Nanobody variants against single-stranded DNA-binding protein

The target, single-stranded DNA-binding protein: MTTLFANTVTLRGFLGKDAEAPPSGNIRNDSFAVLLLATVSGIWDLGANEWHPRTDWHRIICPGPFFCGLVRGMRRGEYLEIEGELRNQSDPRTVVVAGEFHSVSKNTDTVHAVRIQRLDRPDALVDFGEDG

The starting nanobody, numbered sequentially rather than by an antibody scheme: EVQLVESGGRLVRTGGSLRLSCAASGFTVYSYTMGWFRQAPGKEREVVAAIGQETGVTWHADFVKGRFTISRDNAKNTVYLQMNSLKPEDTAVYYCAARKAIYVRLLEENFDYWGQGTQVTVSS

Here is the predicted structure of the unmutated complex.
């Protein structure tokens, strides 16, 4: 490996809503689609010695005409594997605390897709994701 | 068993036209991203054009834009590369390739299946 940095996220889950993509006649090289992907994981509660499941909702930016072509028309409940890069966007905001102005940052995390693969849905084993 | 078989490569004169074919078996071209790559002697393999799965969105490299056109015929399970206004620089072995997953980039390491290649030679 010759890269200095690493930034890779792999997610496997269900679309939480219909994909947002341009119409097929409007797909250009700079087009992108947006997905909301639900994954279920959890946190081990050591105090109670038990597992607590948790659904995370991931905003996925899918750049380029091939992603747009694949995901357009996908409905909530599609089962996907996505590999991508974690990106954040810092959005400075001003708040007032004790009568003084302060600058704080709002961070928005997204995954910028590098690879997307549609998977066969395992209906017999998983019944989450539709309303999550 | 997956197979990709290219055909149509031959010697043509500068300015000529040629159509390459890639017949696929073992999978449907509709469900894969199909691409054409080429490799000239002493050079690295490079992507020429690609056609996306399902909707068939196309991409062409800048060095062939306006001259080459990728297309597919789902009924014949075949992908084509129409090459017009050929130049000596287009001389290369042309390869058909397929990938199941969609990648943002068209890198050769992301393609799962490859044909044997067909030689295209463009004379001065």
């Amino acid at each position: 490996m010759t890269t200095l940095f690493a930034n890779t996220v792999t997610l496997r889950g269900f679309l939480g809503k219909d994909a947002e993509a341009p119409p097929s006649g409007n797909i250009r090289n700079d087009s992108f689609a947006v997905l909301l992907l639900a994954t279920v994981s959890g946190i081990w509660d050591l105090g109670a010695n038990e597992w607590h499941p948790r659904t995370d909702w991931h905003r996925i930016i899918c750049p380029g005409p091939f992603f747009c072509g694949l995901v357009r028309g996908m409905r909530r409940g599609e089962y996907l594997e996505i590999e991508g890069e974690l990106r954040n966007q810092s959005d400075p905001r001003t708040v007032v605390v004790a009568g003084e102005f302060h600058s704080v940052s709002k961070n928005t995390d997204t995954v910028h897709a590098v690879r997307i693969q549609r998977l066969d849905r395992p209906d017999a084993l998983v019944d989450f994701g539709e309303d999550g | 068993e997956v197979q990709l078989v290219e055909s149509g490569g031959r010697l043509v004169r500068t300015g000529g036209s040629l159509r390459l074919s890639c017949a696929a078996s073992g999978f449907t071209v509709y469900s894969y991203t199909m691409g054409w790559f080429r490799q000239a002697p002493g050079k690295e393999r490079e992507v020429v054009a690609a056609i996306g799965q399902e909707t068939g969105v196309t991409w062409h490299a800048d060095f062939v834009k306006g001259r080459f056109t990728i297309s597919r015929d789902n009924a014949k399970n075949t992908v084509y590369l129409q090459m017009n206004s050929l130049k000596p620089e287009d001389t290369a072995v042309y390869y058909c390739a397929a990938r199941k997953a969609i990648y943002v980039r068209l890198l050769e390491e992301n393609f799962d299946y490859w044909g044997q290649g067909t030689q295209v030679t463009v004379s001065s």

Every structure here, and the effect of every change, is computed rather than measured.

1. Q: L106F in the binder's CDR3: good idea or bad idea for binding? A: Bad idea; predicted binding drops. In the starting design, L106 rests against F66 on a target helix. With phenylalanine there, the nanobody has no reliable placement on the target, so its contacts are unknown. The larger, stiffer ring may fit poorly where leucine sits comfortably. The starting design remains the incumbent, the best so far.

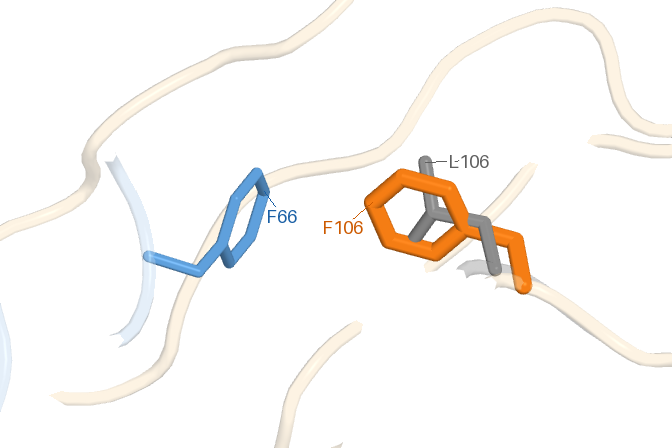
L106F beside target F66, with the old side chain in gray, the new one in orange and the target in blue. Dashes in these pictures mark polar contacts in a single prediction; the text counts only contacts that most of the models share.

2. Q: Is the V104S variant a weaker or stronger partner for the target? A: Apparently neither, going by the prediction. V104 in CDR3 touches target P63, F67 and V114, and forms a backbone-to-backbone hydrogen bond with V114. The smaller, polar serine gives up the packing against P63 and V114 but keeps the F67 contact and the hydrogen bond, which may be what matters most here. The incumbent keeps valine.

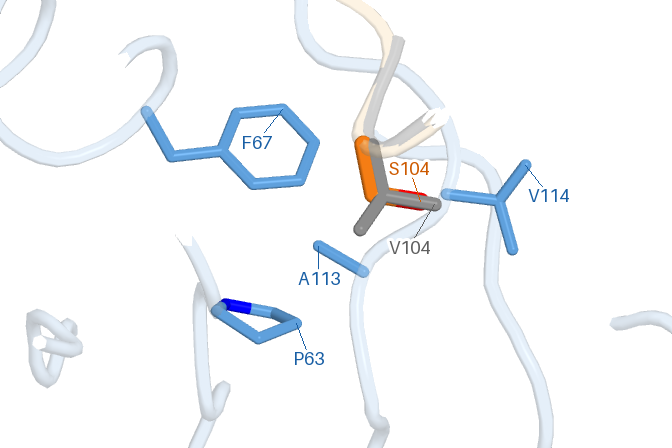
V104S with target P63, F67, A113 and V114.

3. Q: Do T55L and A101L together strengthen or weaken the complex? A: They weaken it, as modelled. T55 in CDR2 lies against target G69, while A101 in CDR3 sits against R115 and Q117 on a target strand. The variant yields no dependable arrangement of the two proteins. Leucine removes a hydroxyl at 55 and adds greasy bulk beside polar side chains at 101, and either could be responsible. Neither change is kept.

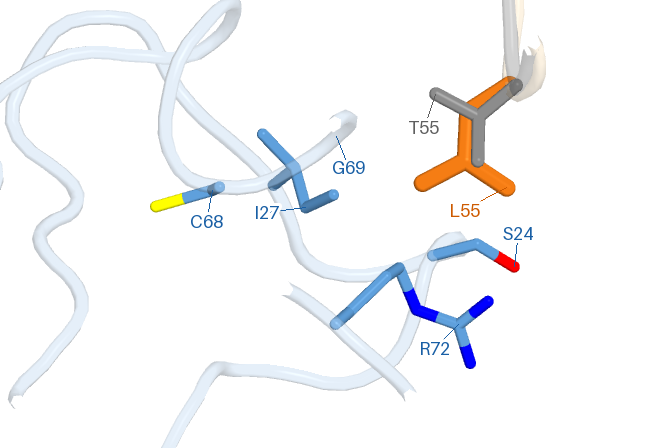
T55L, laid onto the incumbent's pose, with target S24, I27, G69 and R72.

4. Q: Does Y103S sacrifice binding strength? A: Yes, predicted strength is sacrificed. The binder's Y103, in CDR3, leans on target R115, and aromatic rings make good partners for arginine's flat, charged end. With serine, it is unclear where the nanobody sits. The likely cost is the loss of that broad surface, which so short a side chain cannot replace. Tyrosine stays.

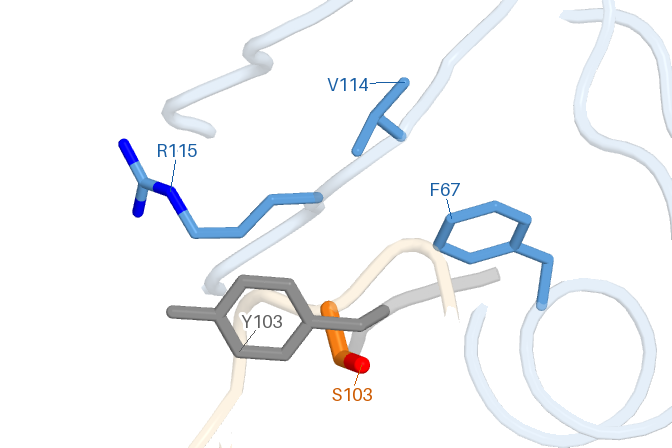
Y103S, overlaid on the incumbent's pose, near target F67, V114 and R115.

5. Q: A50T plus I51R in CDR2: good idea or bad idea? A: Bad idea; computed affinity falls. The binder's A50 nestles against target F66, while I51 only grazes that ring. The variant cannot be placed with any certainty. A larger, polar residue at 50 might crowd the phenylalanine, or a charge at 51 might unsettle the nanobody's own loop, but this step cannot separate the two. Both are dropped.

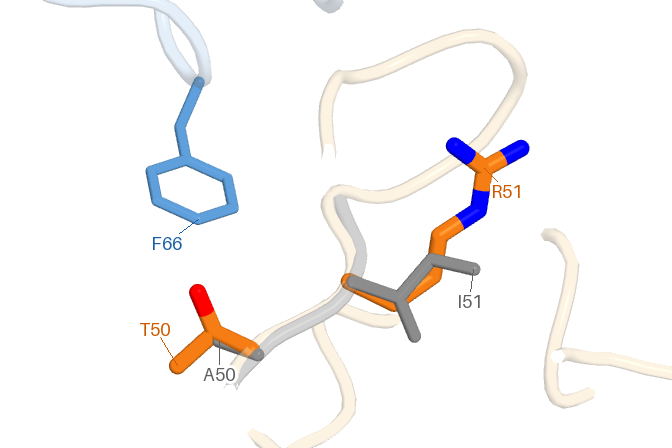
A50T and I51R, superimposed on the incumbent's pose, beside target F66.

6. Q: Is the A101K variant a weaker or stronger partner? A: Weaker, it appears from the prediction. The binder's small A101 fits against target R115 and Q117, whereas the lysine variant has no convincing bound position. Lysine, like the leucine in step 3, may simply need more room than this spot offers, and its positive charge near R115 could add to the trouble. The incumbent keeps alanine.

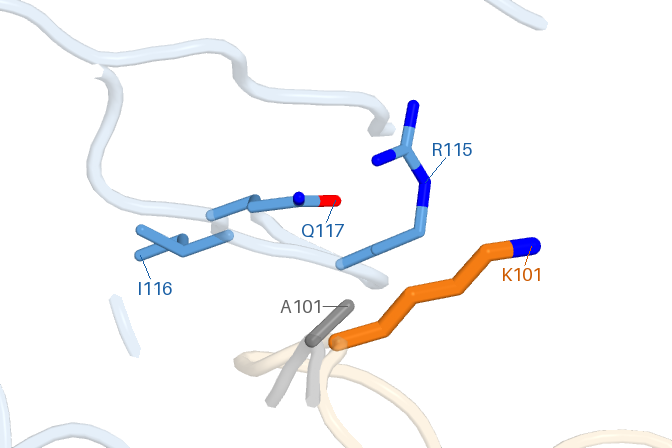
A101K, laid onto the incumbent's pose, with target R115, I116 and Q117.

7. Q: Does I102P strengthen or weaken the complex with the target? A: It weakens the modelled complex. I102 in CDR3 tucks its side chain among target F66, F67 and L70, while its backbone hydrogen bonds to that of target I116. The proline variant gives no trustworthy contacts to compare. Proline lacks an amide hydrogen and restricts the chain's shape, so it plausibly disturbs both the backbone pairing and the hydrophobic fit. The change is discarded.

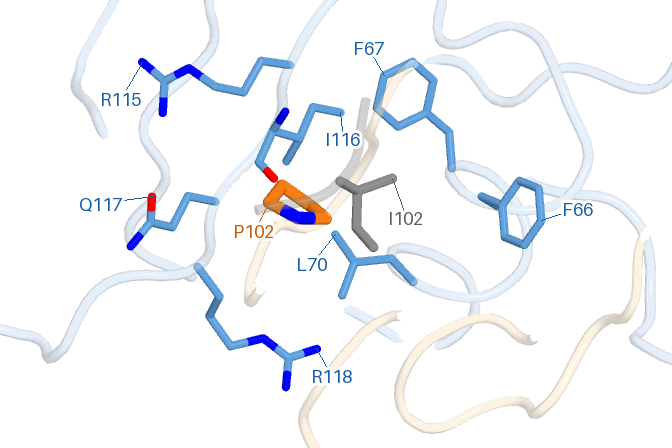
I102P, overlaid on the incumbent's pose, among target F66, F67, L70 and I116.

8. Q: Does V57W cost binding strength? A: Yes, binding is expected to weaken. V57 in CDR2 meets target I27 and P65, nonpolar partners that suit a compact hydrophobic residue. With tryptophan, the prediction settles on no clear binding position. Tryptophan is hydrophobic too, so its size or shape is the more likely problem. Valine stays in the incumbent.

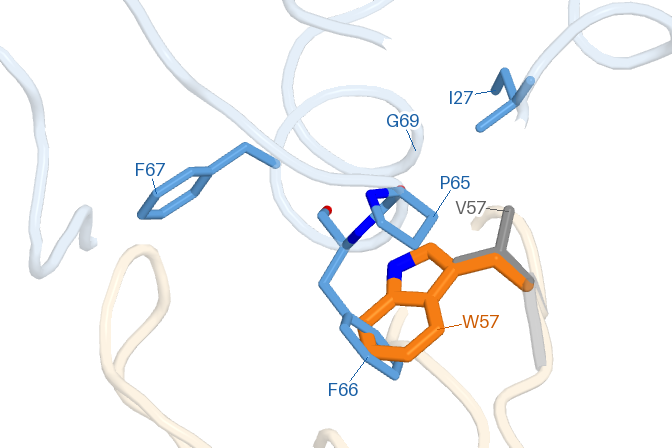
V57W, superimposed on the incumbent's pose, with target I27, P65, F66 and G69.

9. Q: How about K100H, good idea or bad idea? A: Bad idea; modelled binding drops. K100 in CDR3 only brushes target Q117, yet the histidine variant cannot be positioned reliably. So faint a contact does not explain the loss. Lysine might help shape the loop that presents the following residues, though that is a guess. The starting design is still the incumbent.

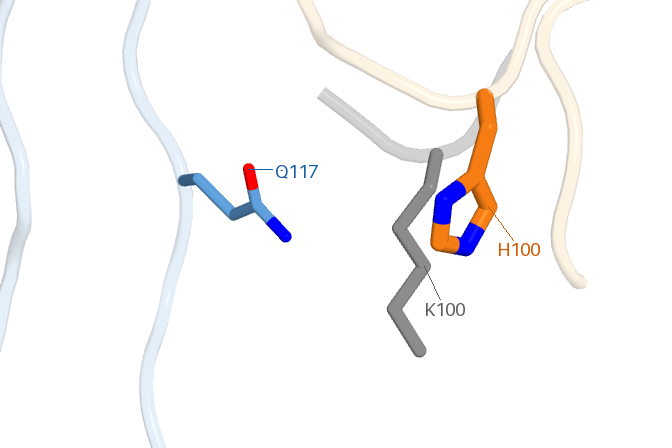
K100H next to target Q117.

10. Q: Does T55Y make the nanobody a weaker or stronger partner? A: Stronger, by the prediction. The binder's T55 rests only on target G69. Tyrosine keeps that contact, reaches target S24, I27 and R72, and hydrogen bonds to the backbone of S24. Elsewhere, binder V104 loses touch with target P63. Glycine has no side chain, so the helix around G69 probably offers space that a ring can cover, with the hydroxyl free to find a backbone partner. The T55Y variant becomes the incumbent.

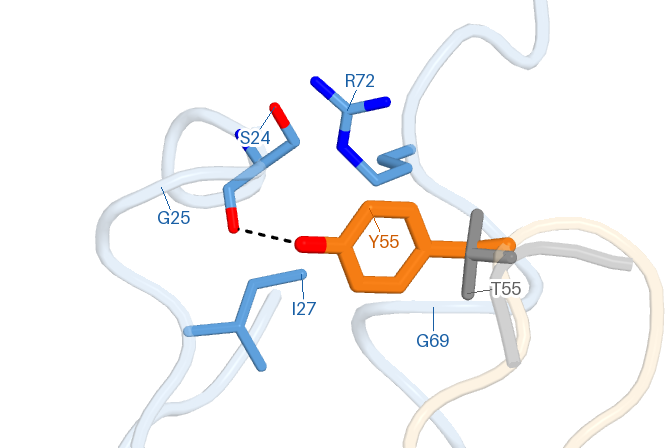
T55Y with target S24, G25, I27, G69 and R72.

11. Q: Do V57L and A101H strengthen or weaken the complex? A: They weaken it greatly in the prediction. In the incumbent, binder V57 touches target P65, and binder A101 lies against target R115 and Q117. No credible bound arrangement emerges for the variant. Both changes add bulk where larger residues have already fared poorly, which suggests crowding, although the blame cannot be assigned to either alone. Neither is carried forward.

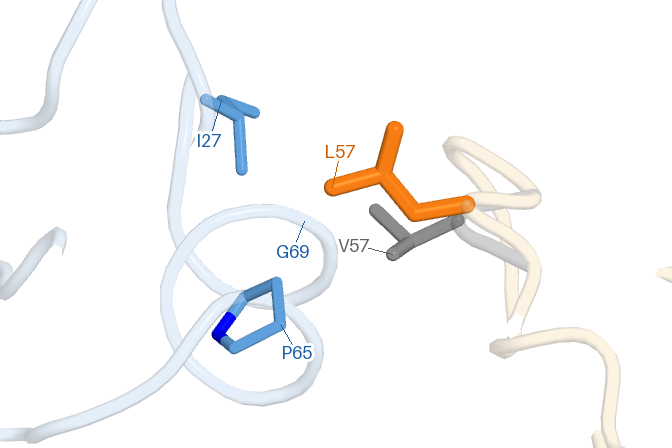
V57L, laid onto the incumbent's pose, near target I27, P65 and G69.

12. Q: Does pairing A50L with Y103P sacrifice binding strength? A: Yes, a great deal of predicted strength is lost. Binder A50 contacts target F66 and binder Y103 contacts target R115, but the variant's position is too uncertain to show what replaces them. Leucine may be too large at 50. Proline removes the ring at 103 and could distort the CDR3 stretch that pairs with the target strand. Either or both could matter, and the incumbent stands.

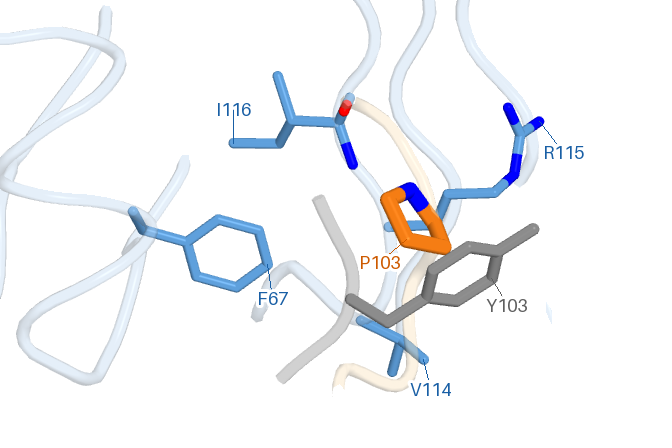
Y103P, overlaid on the incumbent's pose, with target F67, V114, R115 and I116.

13. Q: T33D in CDR1: good idea or bad idea for binding? A: Good idea; predicted affinity rises. The binder's T33 has no consistent contact with the target, and aspartate merely skims target F66. Meanwhile, binder K100 settles more closely against target Q117. The direct contacts do little to explain the gain, so the effect may be indirect, perhaps through the positioning of CDR3. T33D joins T55Y in the incumbent.

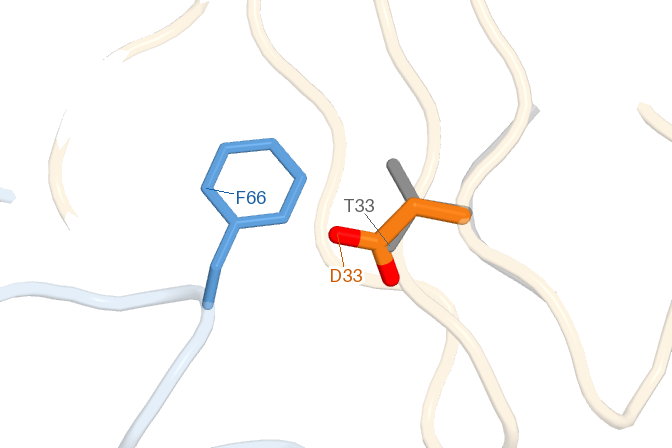
T33D near target F66.

14. Q: Is the variant with E54R and I102L a weaker or stronger partner? A: Stronger, it appears from the modelling. In CDR2, E54 has a salt bridge to target R118, while R54 lies against that arginine despite their like charges. In CDR3, L102 trades isoleucine's contacts with target F66 and F67 for packing against I116, keeping the L70 contact and the backbone bond to I116. Other binder residues shift too: Q53 leaves target L70 to hydrogen bond with R118, Y55 stops packing against target S24 and meets G73 with a hydrogen bond to its backbone, and A50 parts from target F66. This resettling may outweigh the lost salt bridge, but neither change can take sole credit. Both enter the incumbent.

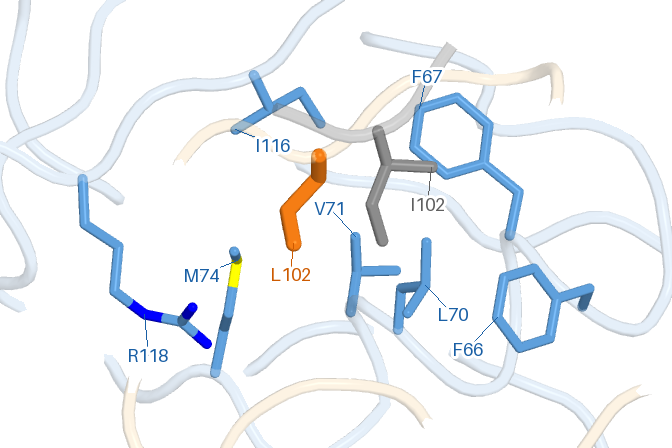
I102L among target F66, F67, L70, I116 and R118.

15. Q: Does L102F strengthen or weaken the complex? A: It weakens the predicted complex sharply. Phenylalanine retains the binder leucine's contacts with target L70 and I116, including the backbone hydrogen bond, and also reaches target V71 and M74. Binder A50 regains target F66 as well. These added contacts do not account for the drop. The rigid ring may strain the fit between helix and strand, so touching more of the target need not mean fitting it better. Leucine stays.

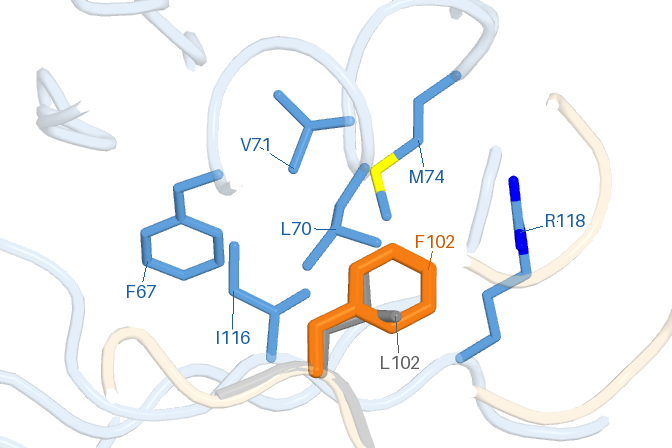
L102F with target L70, V71, M74 and I116.

16. Q: Does W59L sacrifice binding strength? A: No, computed strength is roughly preserved. W59 in CDR2 lies against target F66, and leucine does the same. A medium-sized hydrophobic side chain seems enough for this contact, without the full tryptophan ring. With no clear gain, the incumbent keeps tryptophan.

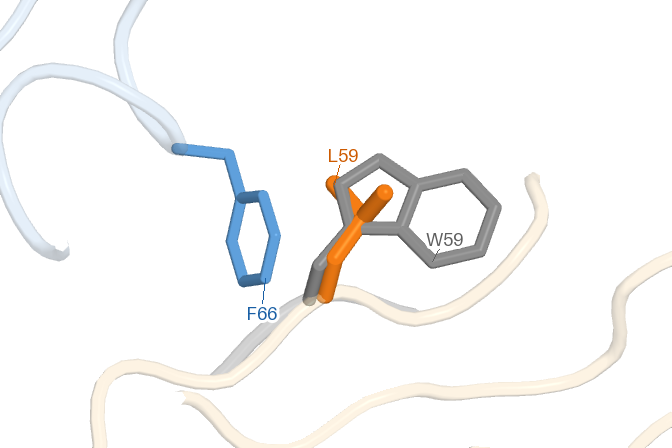
W59L beside target F66.

The best design overall carries T33D, E54R, T55Y and I102L: EVQLVESGGRLVRTGGSLRLSCAASGFTVYSYDMGWFRQAPGKEREVVAAIGQRYGVTWHADFVKGRFTISRDNAKNTVYLQMNSLKPEDTAVYYCAARKALYVRLLEENFDYWGQGTQVTVSS

It ranks far above the start in predicted binding, though confidence in its modelled interface is only moderate.

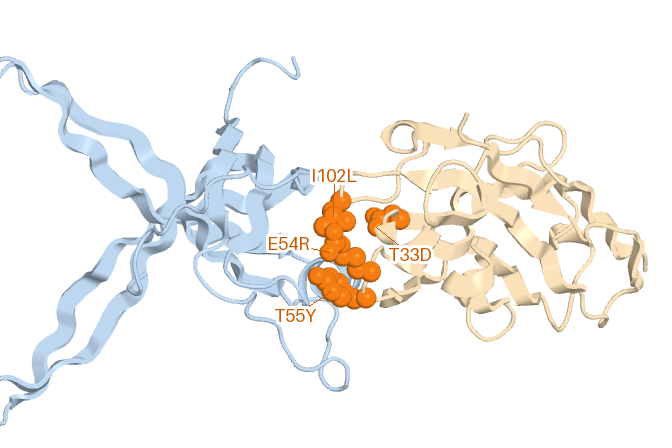
The whole final complex, with the target in pale blue, the binder in pale orange and the side chains changed by T33D, E54R, T55Y and I102L as orange spheres.

So what does this target want from a binder? The predictions favor a CDR3 that runs alongside the target strand, with the backbones of binder residues 102 and 104 hydrogen bonded to target I116 and V114. Along that stretch they favor a small residue at 101 and an aromatic one at 103, both against target R115, and a branched aliphatic residue at 102, facing target L70 and I116. Position 104 accepts valine or serine, while leucine suits 106, next to target F66.

In CDR2, the predictions favor tyrosine at 55, which ends up against target G73 and bonded to its backbone. Compact valine suits 57, which in the final complex touches target F66, G69 and L70, and either tryptophan or leucine serves at 59. Binder Q53 and R54 engage target R118, although the evidence for R54 comes only in combination with L102. Aspartate at 33 and lysine at 100 are favored despite having little direct contact.

On the binder, the predictions argue against proline or phenylalanine at 102, phenylalanine at 106, tryptophan at 57, lysine at 101 and serine at 103. Other large residues at 101, larger residues at 50, arginine at 51, leucine at 55 or 57 and proline at 103 are also suspect, but appear only in paired changes.